The target was a bacterial 2-amino-thiazoline-4-carboxylic acid hydrolase, or possibly one domain of it. Its site was a mostly helical surface near the start of the chain, where nonpolar side chains lay among charged ones.

Target sequence: MPDVARLSLLDEVKLQAEVILPILRSLRAEVGKDKADRIVGDALRTWARDLYHRIGESKPGSPRQKWDAVWAEDMRPRIGDAVDRDMLKDDGAVREYNVTRCQYAEFFRGLGEPELGGILLCDSDFHIADVAGSSIEFKRTQTIMQGAAYCDFRYRFK

The binder was a 64-residue minibinder that met this surface with two helices.

Starting sequence: SDEEELKKVLRKMLVKLLKELFENLKFKILANADDEKEYEEAKKVVKKIGRIVEKIIRDVRKEF

Predicted structure:
């Protein structure tokens, strides 16, 4: 089996968008943009949540150890330099940083599909946080994908 | 080759995504119908989307 870890996450989500967009745009033509976006969005949110939860379930250990492994093995290496981070605080109990540039947002906003990008990528941070259960609190109130100047990542480790 | 192996992995991943997406779409399109007229229209939409999904799956299998 080829090593899927060699495929960048950016390339993977671009391929997902390539096959999803014709379906989304056709449904928009049939039922209107608002209804199509709700229906496709709800289906994709279910799919994406299940994907990342299965990745987490495949990792050994406690919920916190699973979260650590997903980030170390599946996310950090595959994200690479696609985002720029400005670290504000990182003392073991609290980790706060801003993402100040995001190649995923550049791609999806360039397509005029930032909501799809949010579903396929940005929301994965919450799906992954769910793997850690109560051992991690994660907040993010804005994203570059949705037009903000930065994404506000705020973690508390218990 | 490594390139051929990667194509097989991508093909399997994309086909799985497309099949799971379509099953979820069918359910939600039909569930959003409030009366018998809307349900009949929803079935026509499901058929149209299904043809598109099938074509995309064929294209993915040829390309990868």
């Amino acid at each position: 089996m080829p090593d899927v870890a060699r495929l960048s996450l950016l390339d993977e989500v671009k391929l997902q968008a390539e096959v999803i967009l014709p379906i989304l745009r056709s449904l928009r033509a049939e039922v209107g943009k608002d209804k199509a976006d709700r229906i496709v969005g709800d289906a994709l949110r279910t799919w994406a949540r299940d994907l990342y939860h299965r990745i987490g379930e495949s990792k050994p250990g406690s919920p916190r150890q699973k979260w650590d492994a997903v980030w170390a093995e599946d996310m950090r290496p595959r994200i690479g330099d696609a985002v720029d981070r400005d670290m504000l605080k990182d003392d073991g109990a609290v980790r706060e940083y801003n993402v100040t540039r995001c190649q995923y947002a550049e791609f999806f906003r360039g397509l005029g599909e930032p909501e799809l990008g949010g579903i396929l990528l940005c929301d994965s941070d919450f799906h992954i946080a769910d793997v850690a259960g109560s051992s991690i609190e994660f907040k993010r109130t804005q994203t570059i994908m949705q037009g903000a100047a930065y994404c506000d990542f705020r973690y508390r480790f218990k | 080759s490594d390139e051929e192996e990667l194509k097989k992995v991508l093909r399997k991943m994309l086909v799985k995504l497309l099949k799971e997406l379509f099953e979820n779409l069918k359910f939600k399109i039909l569930a959003n119908a409030d009366d018998e007229k809307e349900y009949e229209e929803a079935k026509k939409v499901v058929k149209k989307i299904g043809r598109i999904v099938e074509k995309i799956i064929r294209d993915v299998r040829k390309e990868f």

Every structure and every effect on binding described here was computed rather than measured.

## Variant 1: Ile56→Leu

The binder mutation Ile56→Leu was predicted to be harmless but no improvement, so the starting sequence remained the working design. On the second helix, Ile56 had touched target Val19, Pro22 and Ile23. Leucine lost Val19, and contacts with target Val4 and Val31 disappeared elsewhere, apparently at little cost.

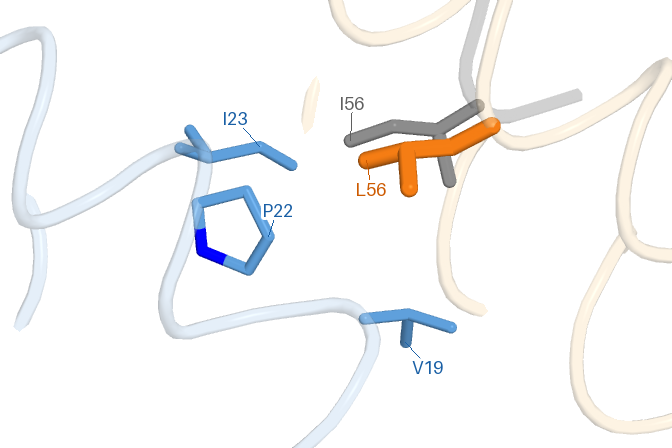
Ile56→Leu, with the old side chain gray, the new one orange, and target Val19, Pro22 and Ile23 blue. The close-ups each come from a single predicted structure, whose polar contacts are dashed; the text goes by what most predictions agree on, which may be fewer bonds.

## Variant 2: Ile49→Trp

Ile49→Trp was predicted to be very harmful and was dropped. Ile49, on the second helix, had rested against target Ser26 and Leu27. The variant could not be placed reliably, perhaps because tryptophan was too bulky for that space.

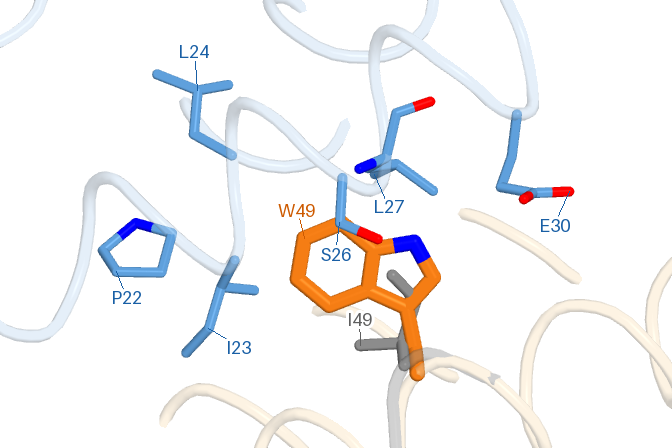
Ile49→Trp laid onto the earlier pose, near target Ile23, Ser26, Leu27 and Glu30.

## Variant 3: Leu21→Tyr + Ile49→Thr

Leu21→Tyr + Ile49→Thr was rejected as very harmful in the prediction. Leu21, on the first helix, had met target Leu44, while Ile49 had met target Ser26 and Leu27. No dependable pose emerged. Both mutations brought hydroxyl groups to largely nonpolar contacts, and either could have been responsible.

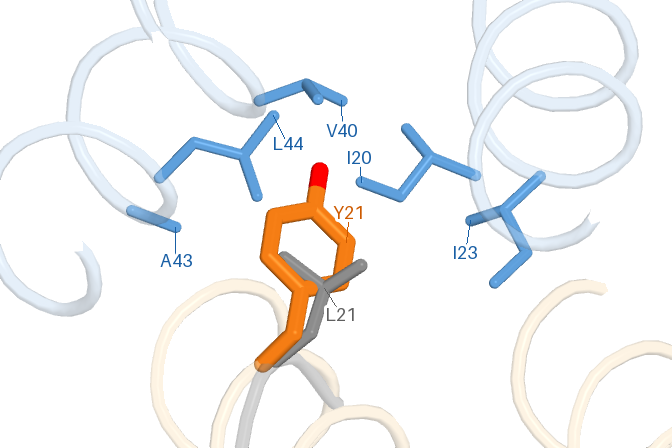
Leu21→Tyr laid onto the earlier pose, near target Ile20, Val40 and Leu44.

## Variant 4: Leu18→Ile + Leu21→Ile

Predicted to be harmful, Leu18→Ile + Leu21→Ile was also discarded. The leucines had touched target Val19 and Leu44, respectively, and the new contacts were uncertain. Isoleucine is similarly nonpolar but branches nearer the backbone, so shape may have mattered at one or both positions.

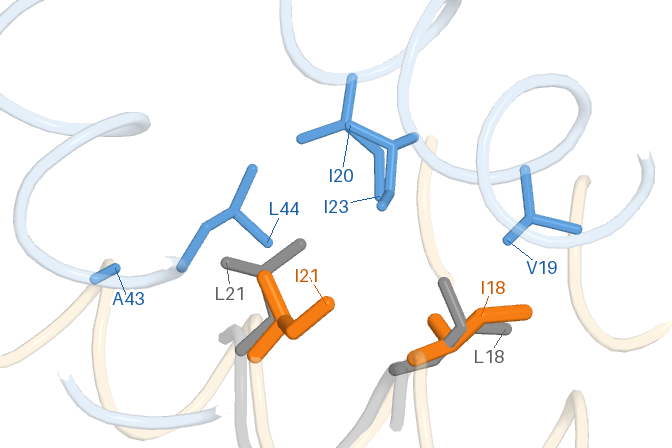
Leu18→Ile + Leu21→Ile beside target Val19, Ile23 and Leu44.

## Variant 5: Leu6→Ile + Val45→Lys

The prediction for Leu6→Ile + Val45→Lys was very harmful, and neither was kept. Leu6 had lacked a steady partner, whereas Val45, on the second helix, had touched target Glu30 and Val31. Lysine might seem a natural match for that glutamate, but no trustworthy pose was available to explain the loss.

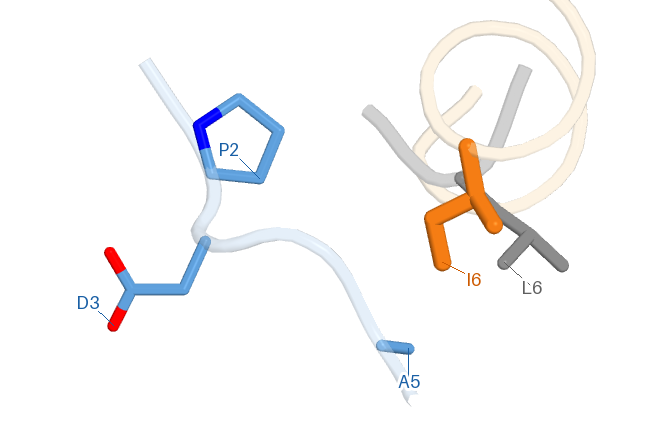
Leu6→Ile near target Pro2, Asp3 and Ala5.

## Variant 6: Lys16→Glu + Ile52→Leu

Lys16→Glu + Ile52→Leu was predicted to be very helpful and became the working design. Lys16, on the first helix, had held a positive charge near target Arg54. Glutamate made no steady contact but plausibly relieved that repulsion. On the second helix, Ile52 had only grazed target Ile23 and Ser26, whereas leucine settled against Ile23. Either mutation could have supplied the gain.

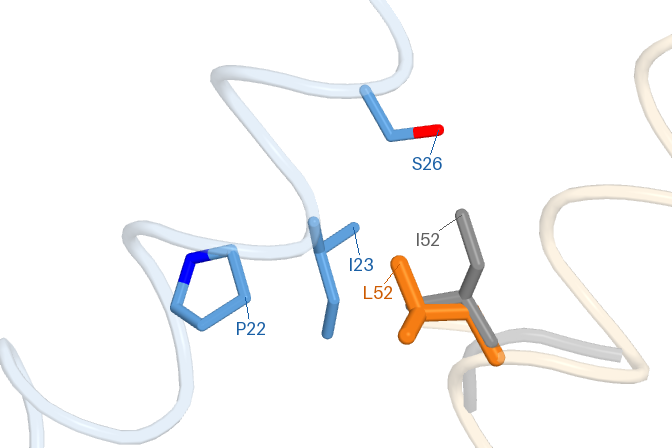
Ile52→Leu beside target Pro22, Ile23 and Ser26.

## Variant 7: Lys48→Tyr + Val60→Trp

Adding Lys48→Tyr + Val60→Trp was predicted to be very harmful, so the working design stood. On the second helix, Lys48 had formed a salt bridge with target Glu30, and Val60 had just brushed target Val19. The variant's placement was uncertain, leaving lost charge and added bulk as possible causes.

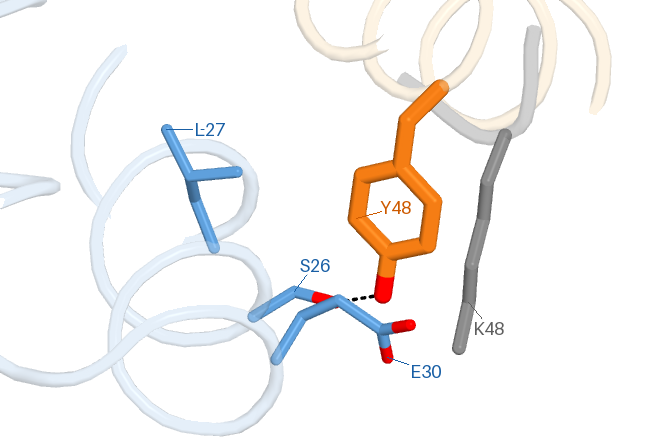
Lys48→Tyr with target Ser26, Leu27 and Glu30.

## Variant 8: Lys48→Ala

On its own, Lys48→Ala was computed to be very harmful and was dropped. No reliable pose remained. Alanine is short and uncharged, so this single mutation suggested that lysine's packing and salt bridge with target Glu30 helped anchor the binder.

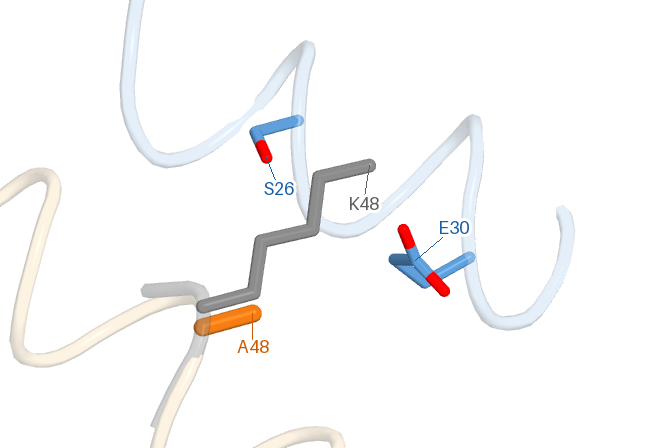
Lys48→Ala near target Ser26 and Glu30.

## Variant 9: Met13→Gln + Leu14→Lys

Met13→Gln + Leu14→Lys, predicted to be very harmful, was set aside. On the first helix, Met13 had touched target Glu12, while glutamine met target Leu15 instead. Lys14 retained leucine's contacts with target Leu15 and Val19 and added a salt bridge to target Glu18. Binder Asn32 lost target Lys35. The new bridge probably could not repay the cost of placing polar groups against nonpolar surface.

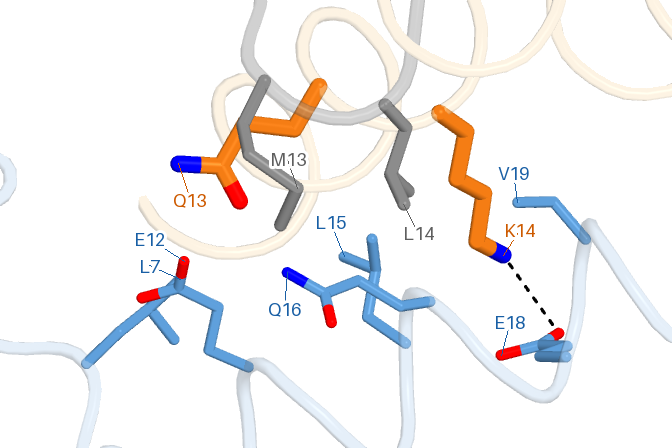
Met13→Gln + Leu14→Lys among target Glu12, Leu15, Glu18 and Val19.

## Variant 10: Glu20→Phe + Ile29→Tyr

Modelling found Glu20→Phe + Ile29→Tyr very harmful, and both were discarded. Glu20, on the first helix, had made a hydrogen bond to target Trp47 and a salt bridge to target Arg54. Phenylalanine lay against target Thr46 and Trp47 but formed neither bond. Tyr29 kept target Ile39 and exchanged Leu27 for Val31 and Lys35. The lost polar bonds may have outweighed the new packing, although neighbouring contacts shifted too.

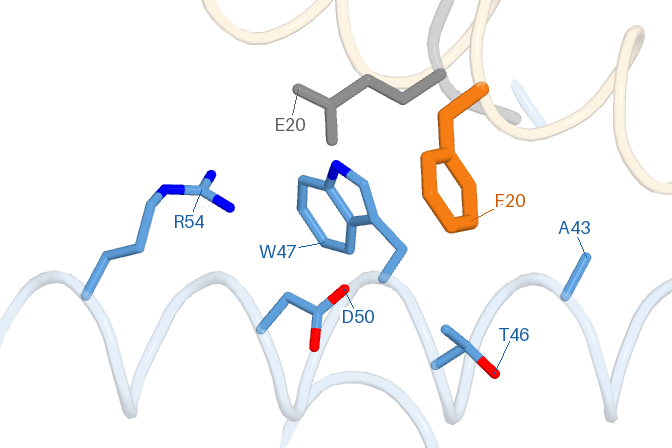
Glu20→Phe beside target Thr46, Trp47 and Arg54.

## Variant 11: Leu17→Ile + Asn24→Tyr

Leu17→Ile + Asn24→Tyr was predicted to be very harmful and went no further. Position 17 still met target Gln16, Ile20 and Trp47, while position 24 kept target Ala43 and added Asp42. Farther along the first helix, however, Lys28 lost target Asp42 and Ala43, and Ile29 lost target Ile39. The pair may have nudged that end of the helix away.

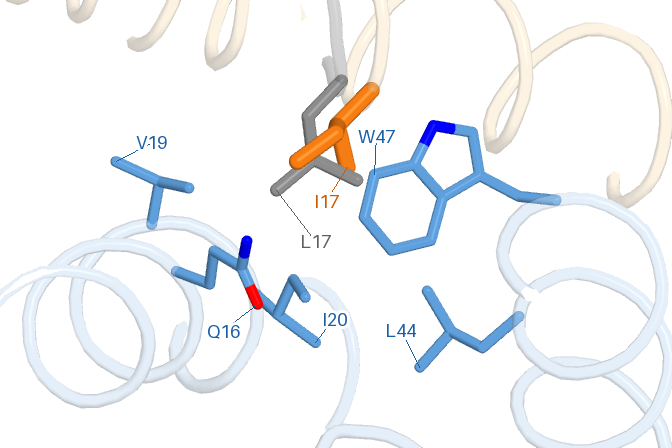
Leu17→Ile with target Gln16, Ile20 and Trp47.

## Variant 12: Glu5→Ala + Lys28→Glu

Glu5→Ala + Lys28→Glu was predicted to be helpful, and both joined the working design. Position 5 had no steady partner before or after. Lys28 had touched target Asp42 and Ala43, whereas glutamate met Ile39 and Asp42, bringing like charges together. Nearby, binder Asn24 gained a hydrogen bond to the backbone of target Ala43 and a contact with Thr46. Binder Leu21 also reached Ala43, though binder Ile29 lost target Leu27. Better seating of the helix may have outweighed the repulsion.

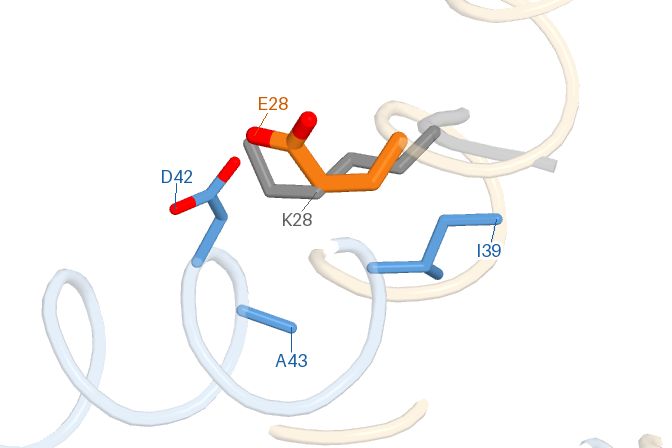
Lys28→Glu beside target Ile39, Asp42 and Ala43.

## Variant 13: Asp2→His

Asp2→His was harmless in the prediction but was not adopted. At the tip of the first helix, aspartate had lacked a lasting contact. Histidine reached target Ala5 without evident benefit.

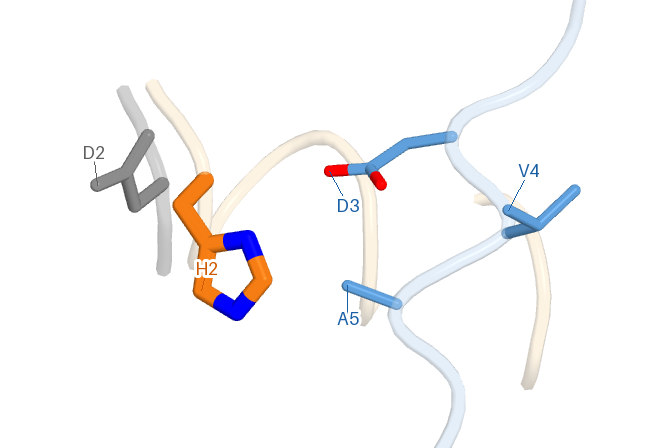
Asp2→His near target Asp3, Val4 and Ala5.

## Variant 14: Val9→Leu

Val9→Leu was predicted to be neutral, leaving the working design unchanged. By this stage Val9, on the first helix, had no steady partner, and the longer leucine only skimmed target Asp3.

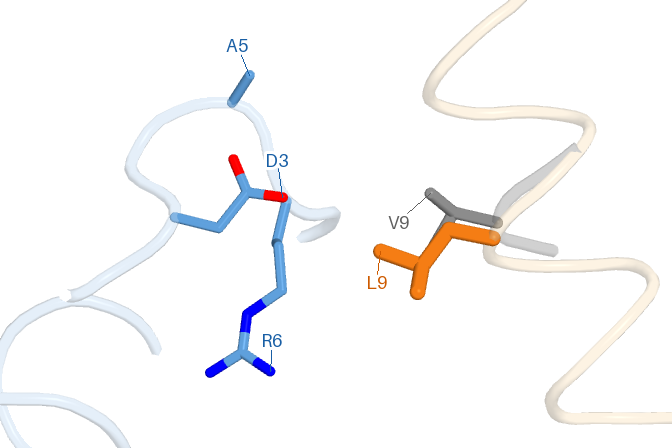
Val9→Leu near target Asp3, Ala5 and Arg6.

## Variant 15: Glu20→Tyr + Lys48→Tyr

Together, Glu20→Tyr + Lys48→Tyr were predicted to be very harmful and were rejected. The tyrosines still touched target Trp47 and Glu30, respectively, and Tyr20 hydrogen-bonded to target Asp50. However, the salt bridges to target Arg54 and Glu30 vanished, as did binder Asn24's hydrogen bond. Aromatic packing seemed a poor substitute for paired charges.

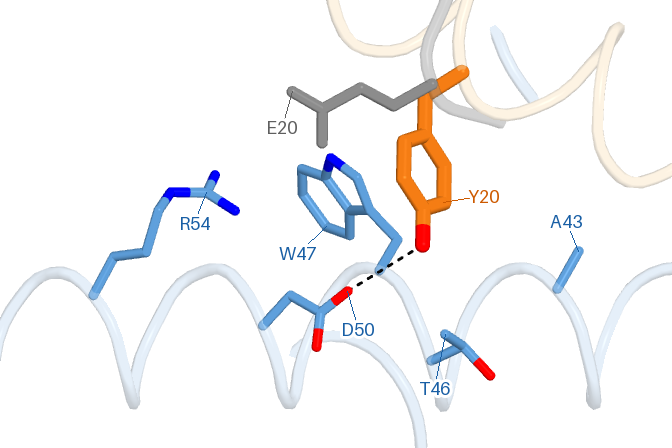
Glu20→Tyr with target Trp47, Asp50 and Arg54.

## Variant 16: Leu10→Ile

Leu10→Ile was predicted to be helpful and was carried forward. Both side chains reached from the first helix to target Leu7 and Leu15, so the contacts did not explain the gain.

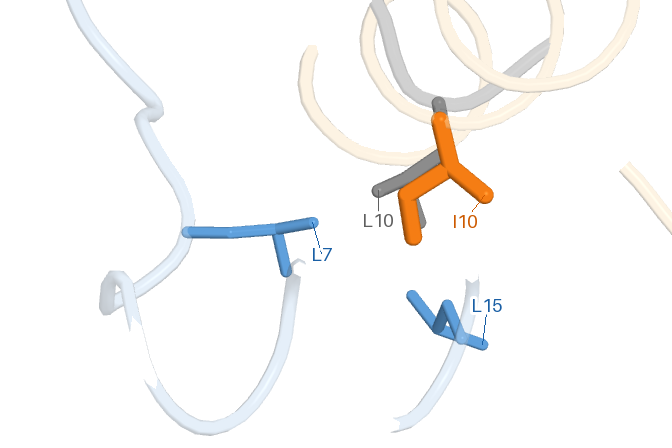
Leu10→Ile beside target Leu7 and Leu15.

## What the predictions favored

The best design combined Glu5→Ala + Leu10→Ile + Lys16→Glu + Lys28→Glu + Ile52→Leu. It was predicted to be far better than the start, with a confidently modelled interface.

Final sequence: SDEEALKKVIRKMLVELLKELFENLKFEILANADDEKEYEEAKKVVKKIGRLVEKIIRDVRKEF

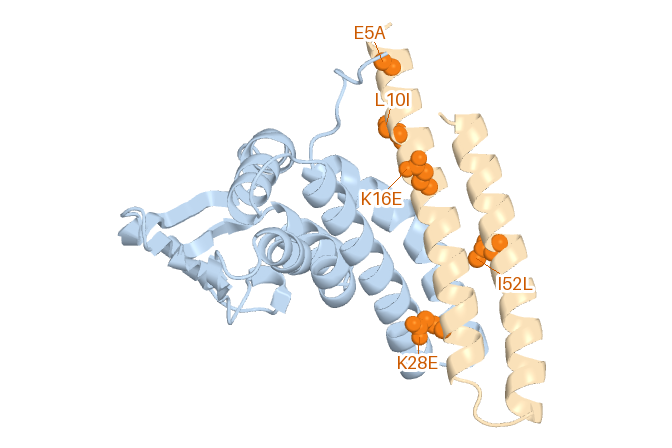
The final complex, with the target pale blue, the binder pale orange, and side chains that differ from the start as orange spheres.

The predictions favored a nonpolar, aliphatic binder face. On the first helix, Ile10, Leu14, Leu17, Leu18, Leu21 and Leu25 covered a target strip running from Leu7 through Val19 to Val40 and Leu44. On the second, Ile49 met target Leu27, while Leu52, Val53 and Ile56 gathered around target Ile23.

Around this face, they favored binder Lys48 opposite target Glu30, binder Glu20 beside target Trp47 and Arg54, and a compact hydrogen-bonding residue, asparagine, at binder position 24. Glutamates at binder positions 16 and 28 belonged to helpful pairs, but neither was tested alone.

The changes to avoid were tryptophan at binder position 49 and loss of lysine at 48. Paired mutations also argued, less directly, against polar replacements within the nonpolar face, aromatic rings at 20 or 24, and isoleucine at 17, 18 or 21.